The target is a Resolvase/invertase-type recombinase catalytic domain-containing protein from Pseudomonas.

Target sequence: MTIFAYVRATATHPSGDAQRNEIAAAHRVERWFKDVELGESTSILELPGFSELFKLARKGDTVIVYANECLGSSVRAFLQALEALQKRGVQVMSVQGGDLSAFGRQVFRTLNSIARLRDTVRGAR

Starting nanobody binder, numbered sequentially along its chain: QVQLVESGGGLVQAGGTLKLSCAASGSISSLNAMAWYRQAPGKQRELVASIYKDGDTYYADSVKGRFTISKDNAENTLYLRMNSLKPEDTAVYYCKAFRFVGGRLLQYWGQGTQVTVSS

Co-folded model of the target and the binder:
């Protein structure tokens, strides 16, 4: 079981060094990965740091981030990143937000229910 | 709730040694981690060292090899032994504790102790 940390440095606070320090203070991180985001629409799976982390992370591993926006600057991007890690059985933890895997399971259940409702309405037409 | 009280700060000459203590109001053996931070005048607060539940440690590059973090679970006390002190180590030093409860990482701060290193 490996504990990874992912740092996403942006022009906004906190800095990448501050994120690293806050993660390291609380969690025994074994491997660190970092990206510098220049645009809000860039897929995290295309970023070199996250891509390398994603190639290595396996079921039972944990990924620590400072905050939710480290996984994506939009709700769609964040949920896509979270879903990709969850499909591998990787637990996701946030220093600020706590257990993001539990949060993601609840959100995906809700979205699936909405999608099924939409299909039922369309089918009745 | 965990209360933390630091002690052991003071004035010391460069090259000197100090040992900081942080007494906790409750058991520290169940905490996820404990850490020392410092804040120099005009600077942001920075991590100095951490000790995790399993006893492993982490050090900032600026203090590696000079500072030693340790804890005593029986006395519920965190320590920082600072050797080869430099004027740039002058700061208020803060104790911090981390507790994981119900999927949340609760964080507790001490009030700080002043360390001043004269040239």
């Amino acid at each position: 079981m490996t504990i990874f940390a992912y740092v996403r440095a942006t022009a906004t606070h906190p800095s990448g060094d501050a994120q690293r320090n806050e993660i390291a203070a609380a969690h025994r991180v074994e491997r660190w990965f970092k990206d510098v985001e220049l645009g809000e629409s860039t897929s995290i799976l295309e970023l070199p740091g996250f891509s390398e982390l994603f190639k290595l992370a396996r079921k039972g591993d944990t990924v620590i981030v400072y905050a939710n926006e480290c996984l994506g600057s939009s709700v769609r991007a964040f949920l896509q990143a979270l879903e990709a890690l969850q499909k591998r059985g990787v637990q996701v933890m946030s220093v600020q937000g706590g257990d993001l895997s539990a949060f993601g399971r609840q959100v995906f259940r809700t979205l699936n229910s909405i999608a099924r409702l939409r299909d039922t309405v369309r089918g009745a037409r | 709730q965990v209360q933390l009280v630091e002690s052991g700060g003071g004035l010391v000459q460069a090259g000197g040694t100090l040992k900081l203590s942080c007494a906790a109001s409750g058991s520290i053996s169940s905490l996820n981690a404990m850490a020392w931070y410092r804040q120099a005048p005009g600077k942001q607060r920075e991590l100095v060292a951490s000790i995790y539940k399993d006893g492993d440690t982490y050090y900032a590059d600026s203090v590696k090899g000079r500072f030693t973090i340790s804890k005593d679970n029986a006395e519920n006390t965190l320590y920082l032994r600072m050797n080869s002190l430099k004027p740039e180590d002058t700061a208020v030093y803060y104790c911090k504790a981390f507790r994981f409860v119900g999927g949340r990482l609760l964080q507790y701060w001490g009030q700080g102790t002043q360390v001043t290193v004269s040239s």

Every structure and change in binding described here is a computational prediction, not a laboratory observation.

Step 1. Would changing the binder's Y to V at position 52 and F to N at position 100 be a gain or a loss for binding?

Prediction: A large loss. In the starting binder, Y52 of CDR2 hydrogen-bonds to the backbone of target A24 and H27 and rests against H27 and R28, while F100 of CDR3 meets target M93. Valine's side chain cannot form those bonds, and asparagine is a polar partner for a greasy methionine. The variant has no reliable placement on the target, and either mutation could be responsible.

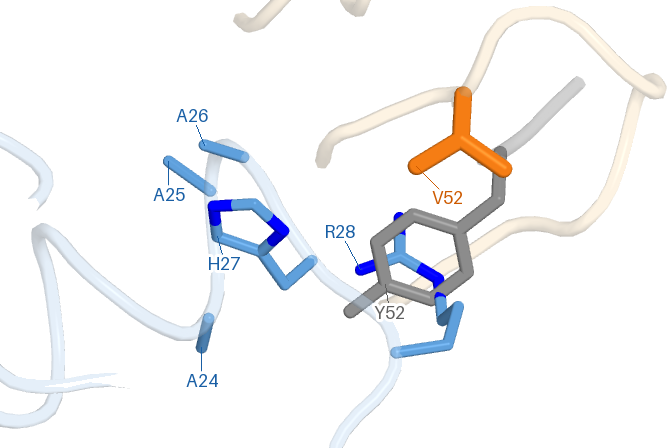
Y to V at binder position 52, with the old side chain in gray, the new one in orange and target A24 to R28 in blue. These views use one predicted model apiece and draw its polar contacts as dashes; the text counts only contacts that most of the models share.

Step 2. Does Y to H at position 52, on its own, damage binding?

Prediction: It does; binding suffers badly, and no convincing complex emerges. Histidine is aromatic and can hydrogen-bond, but it is shorter than tyrosine. It probably cannot reach the target backbone at A24 and H27 as the tyrosine hydroxyl does.

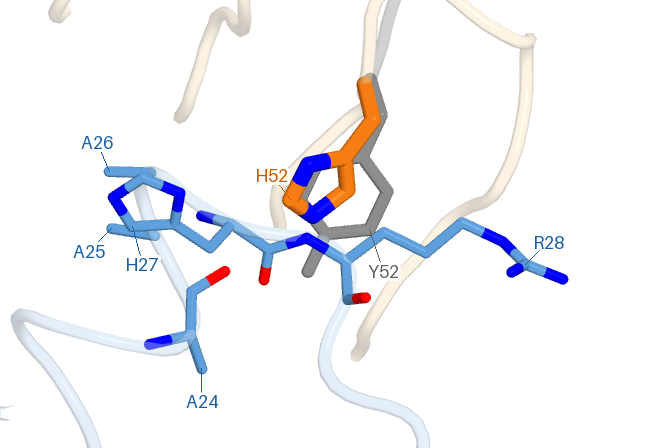
Y to H at position 52, overlaid on the earlier pose beside target A24 to R28.

Step 3. Would a variant with Y to R at position 58 and K to R at position 96 be a stronger or a weaker candidate?

Prediction: Much weaker, it seems. Binder Y58 in CDR2 lies against target A24, and K96 in CDR3 forms a salt bridge with target E22. Arginine may cover the small alanine poorly, or its broader tip may fit badly at E22 despite keeping the charge. With both changed and the new contacts uncertain, the cause stays open.

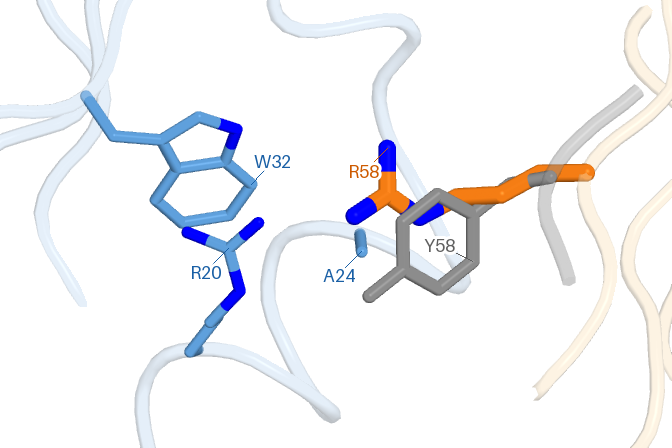
Y to R at position 58, with target R20, A24 and W32.

Step 4. Would one anticipate poorer binding from A to L at position 33 together with Y to W at position 52?

Prediction: Yes, weaker binding is anticipated. Binder A33 in CDR1 originally sits against target A26. The variant is modelled in a different pose, where W52 meets target R76 and L33 only grazes L111 and I114. The added bulk may not fit the original site, so the starting sequence remains the best design so far.

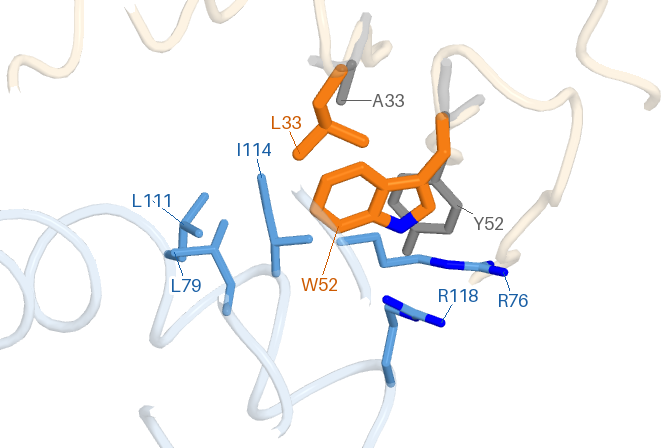
Y to W at position 52 and A to L at position 33, with the old binder overlaid on the new pose near target R76, L111 and I114.

Step 5. What is the net effect on binding of D to H at position 54?

Prediction: A large net loss. Binder D54 in CDR2 forms a salt bridge with target R28, and the variant finds no dependable pose. The missing negative charge need not be the whole explanation, since a bulkier histidine may itself be unwelcome beside that arginine.

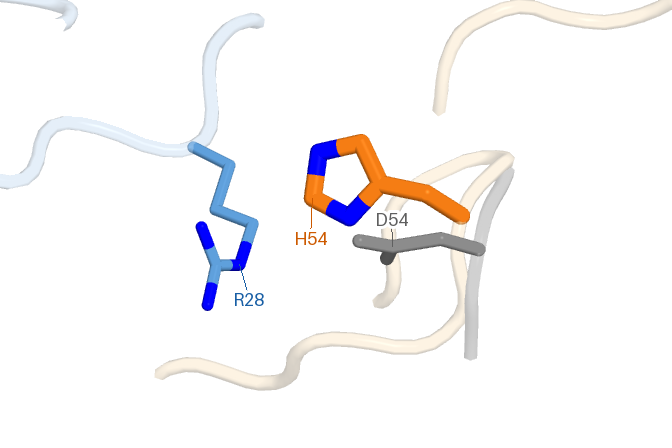
D to H at position 54, overlaid on the earlier pose beside target R28.

Step 6. What is the verdict on Q to H at position 107: tighter, looser or the same binding?

Prediction: Tighter. Glutamine at this CDR3 position only brushes target V95, whereas histidine lies against it and hydrogen-bonds to its backbone. A compact ring with polar nitrogens seems well suited to doing both jobs. Elsewhere, binder N32 gains a hydrogen bond to the backbone of target A26. H107 is carried forward.

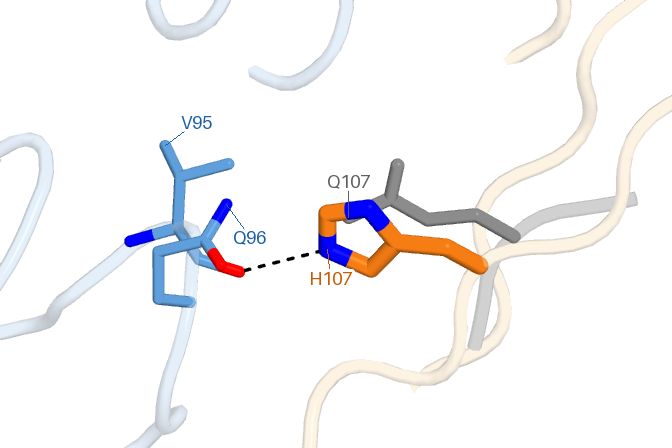
Q to H at position 107, with target V95 and Q96.

Step 7. Would Y to I at position 52 plus Y to W at position 58 be a gain or a loss for the best design so far?

Prediction: A heavy loss, with no trustworthy bound arrangement. Isoleucine lacks the ring and hydroxyl that Y52 presents to the target between A24 and R28, which fits the earlier setbacks at this position. The larger tryptophan might also crowd target A24.

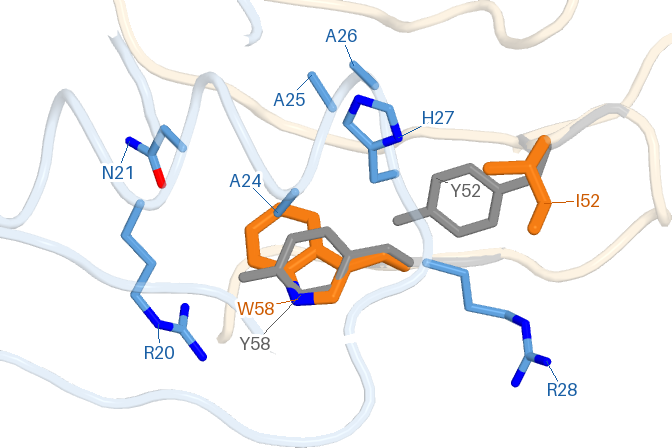
Y to I at position 52 and Y to W at position 58, overlaid on the earlier pose near target R20, N21 and A24 to R28.

Step 8. Do S to N at position 50 and L to S at position 105 damage binding?

Prediction: They do; binding suffers severely. Binder S50 in CDR2 fits against target A25 and hydrogen-bonds to its backbone, while L105 in CDR3 makes hydrophobic contact with target V95. Asparagine may be too large for the first role, and serine too small and polar for the second. The variant cannot be placed with confidence, so both ideas remain inferences.

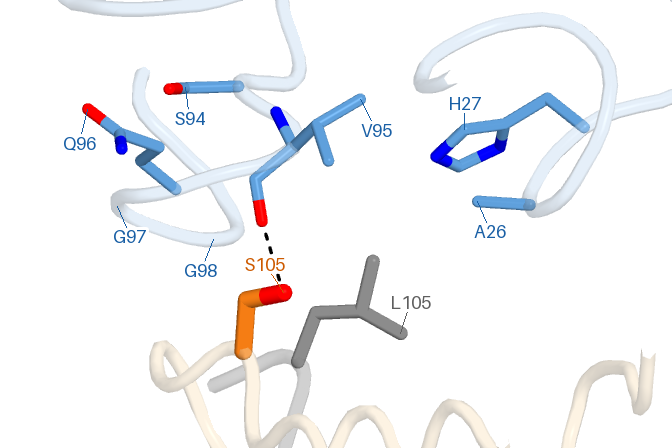
L to S at position 105, with target A26, H27 and S94 to G98.

Step 9. Would R to E at position 99 with G to L at position 103 make a stronger or a weaker candidate?

Prediction: Stronger, it seems. In CDR3, L103 keeps glycine's backbone-to-backbone hydrogen bond with target D99 and adds side-chain contact with D99 and A102. Binder F100 shifts from target M93 to G98, and binder Y37 loses its packing against target E22. Neither residue at binder position 99 holds a steady contact, so leucine's added surface is the likelier cause, though the charge reversal could contribute. Both mutations are kept.

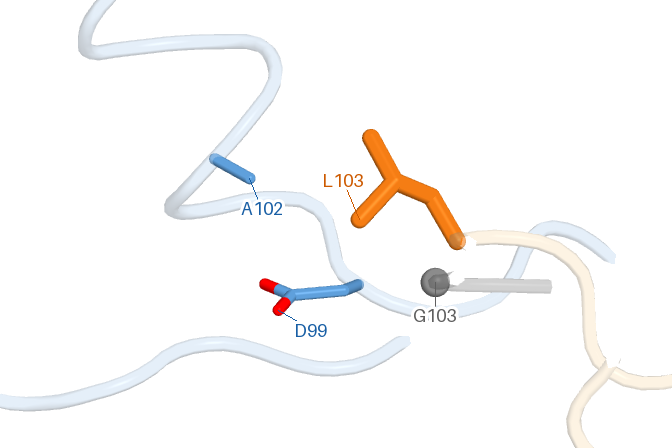
G to L at position 103, with target D99 and A102.

Step 10. Would one anticipate that F to P at position 98 weakens binding relative to the best design so far?

Prediction: Yes, far weaker binding is anticipated, and the pose becomes uncertain. Binder F98 in CDR3 covers target A25 and A26. Proline removes that broad hydrophobic face and restricts the backbone, which may also distort the loop.

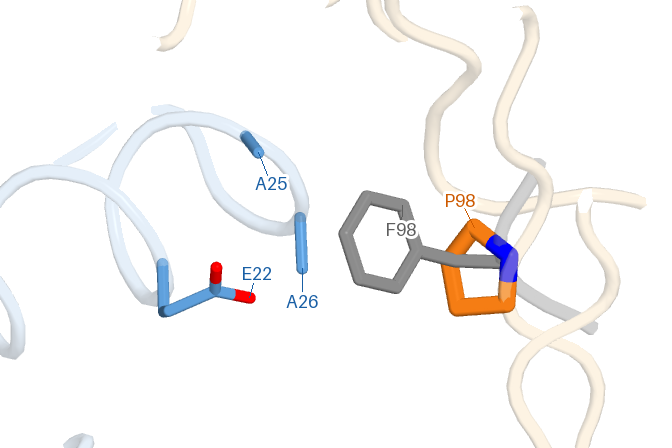
F to P at position 98, with target E22, A25 and A26.

Step 11. What is the net effect of A to S at position 33 and A to P at position 35?

Prediction: A net gain in binding. In CDR1, S33 retains the contact with target A26 and adds hydrogen bonds to the backbone of A25 and A26. P35 settles against target A25, which alanine scarcely reached. These modest additions appear to fill the site more closely, though their shares cannot be separated. Binder F98 also picks up target V95 and F100 regains target M93, while D54 loses its salt bridge to target R28. Both mutations join the best design so far.

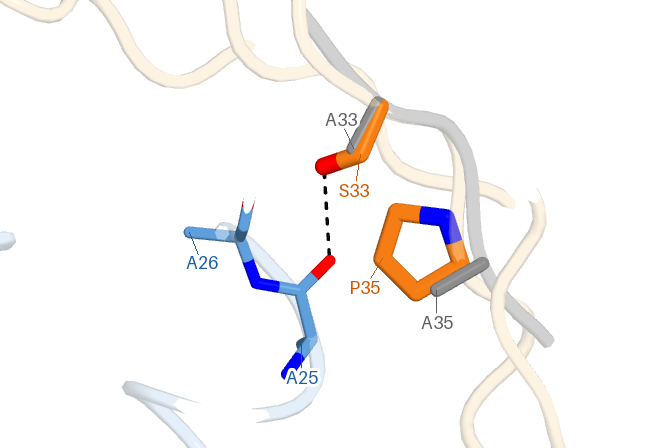
A to S at position 33 and A to P at position 35, with target A25 and A26.

Step 12. Is binding tighter, looser or the same with S to Y at position 50 and Y to F at position 52?

Prediction: Much looser, with no credible docked structure. Phenylalanine keeps the ring of Y52 but lacks the hydroxyl for bonding to the target backbone at A24 and H27. Tyrosine at position 50 puts a large ring where serine fits closely against target A25. Either could account for the drop.

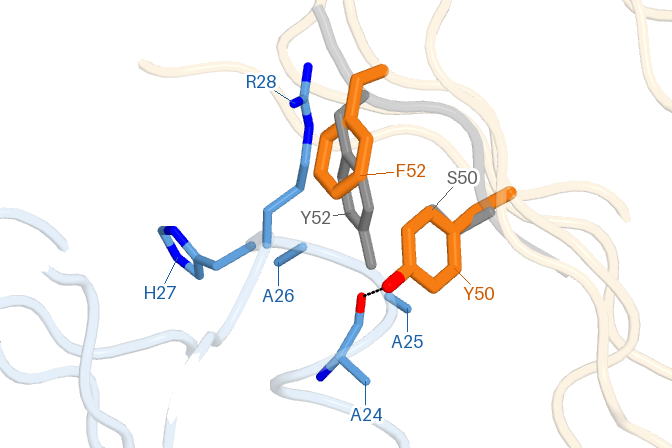
Y to F at position 52 and S to Y at position 50, with target A24 to R28.

Step 13. Would L to F at position 103 be a gain or a loss for binding?

Prediction: Neither one. The backbone bond to target D99 and the contact with target A102 persist. The new ring also reaches the target's own F103, and binder F100 touches target D99, but these extra contacts bring no evident benefit. Leucine appears sufficient and stays.

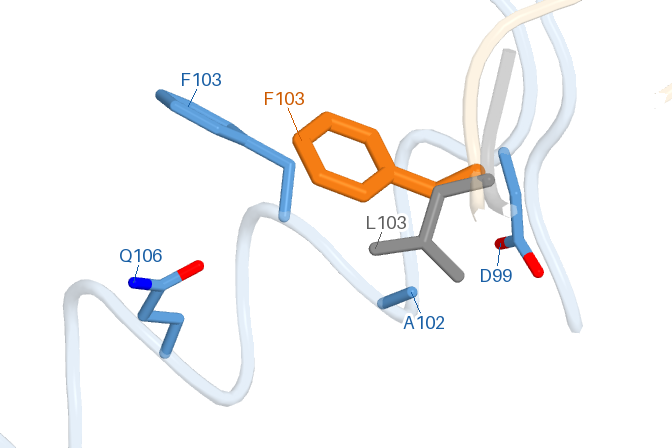
L to F at binder position 103, with target D99, A102, F103 and Q106.

Step 14. Does F to V at position 100 damage binding?

Prediction: It doesn't; binding is stable. Valine keeps the contact with target M93 but gives up H27 and G98. Binder N32 gains a hydrogen bond to target H27, D54 recovers its salt bridge with target R28, and packing around target A24 to A26 is reshuffled. These changes may offset one another, and F100 is retained.

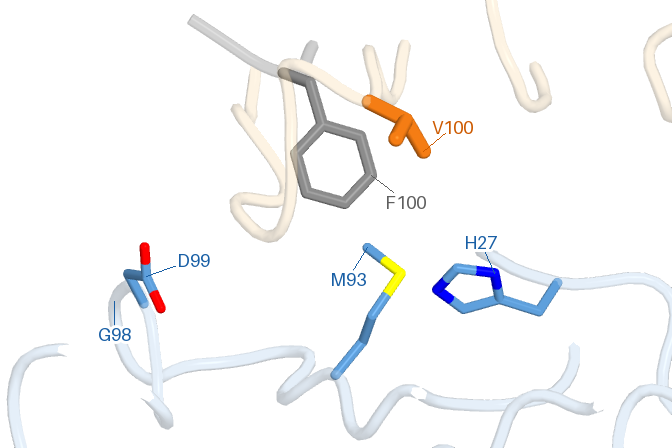
F to V at position 100, with target H27, M93, G98 and D99.

Step 15. Would D to S at position 54 with R to S at position 104 give a stronger or a weaker candidate?

Prediction: Neither; it seems equivalent. Binder position 54 has no lasting target contact before or after, and position 104 in CDR3 only skims target G97 and G98 in both forms. The aspartate thus looks dispensable here, so the loss in step 5 may reflect histidine itself or the earlier interface. Neither mutation is adopted.

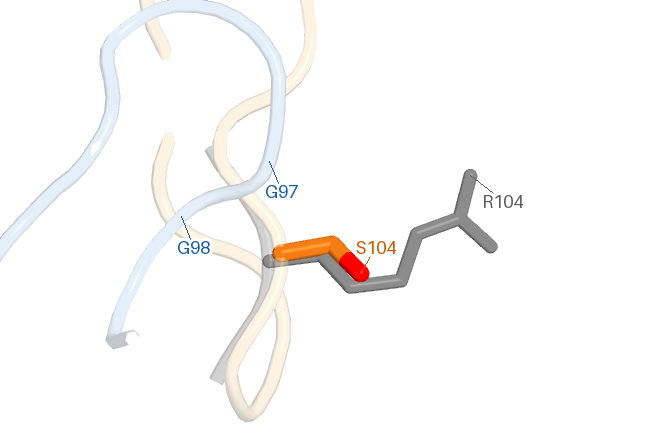
R to S at position 104, with target G97 and G98.

The best design overall combines A to S at position 33, A to P at position 35, R to E at position 99, G to L at position 103 and Q to H at position 107. It is predicted to bind far better than the start, with a confidently modelled interface.

Final sequence: QVQLVESGGGLVQAGGTLKLSCAASGSISSLNSMPWYRQAPGKQRELVASIYKDGDTYYADSVKGRFTISKDNAENTLYLRMNSLKPEDTAVYYCKAFEFVGLRLLHYWGQGTQVTVSS

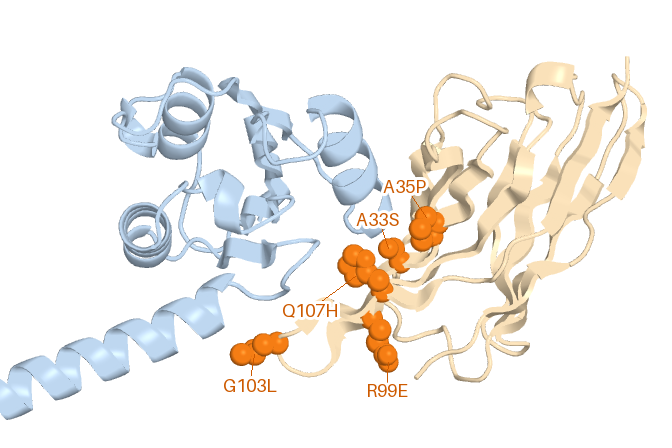
The whole final complex, with the target in pale blue, the binder in pale orange and side chains that differ from the start as orange spheres.

The predictions favor a binder that holds two patches of this target. At the helix end around target A24 to A26 and the loop that follows, they favor compact side chains and hydrogen bonds to the backbone, supplied by binder N32, S33, P35 and S50, together with the longer reach of Y52. Binder L47, Y58 and F98 provide hydrophobic cover, Y37 and K96 engage target E22, and D56 pairs with target R28.

At the second patch, from target M93 to A102, they favor hydrophobic side chains at binder positions 100, 103 and 105, with some freedom of size at the first two, and a histidine at 107 that both touches and hydrogen-bonds to target V95. They argue against replacing Y52, since every variant lacking it fares worse, and against histidine at 54 or proline at 98. Bulk at 33 or 50, serine at 105 and substitutions at 58 or 96 also look risky, although these appear only in paired mutations.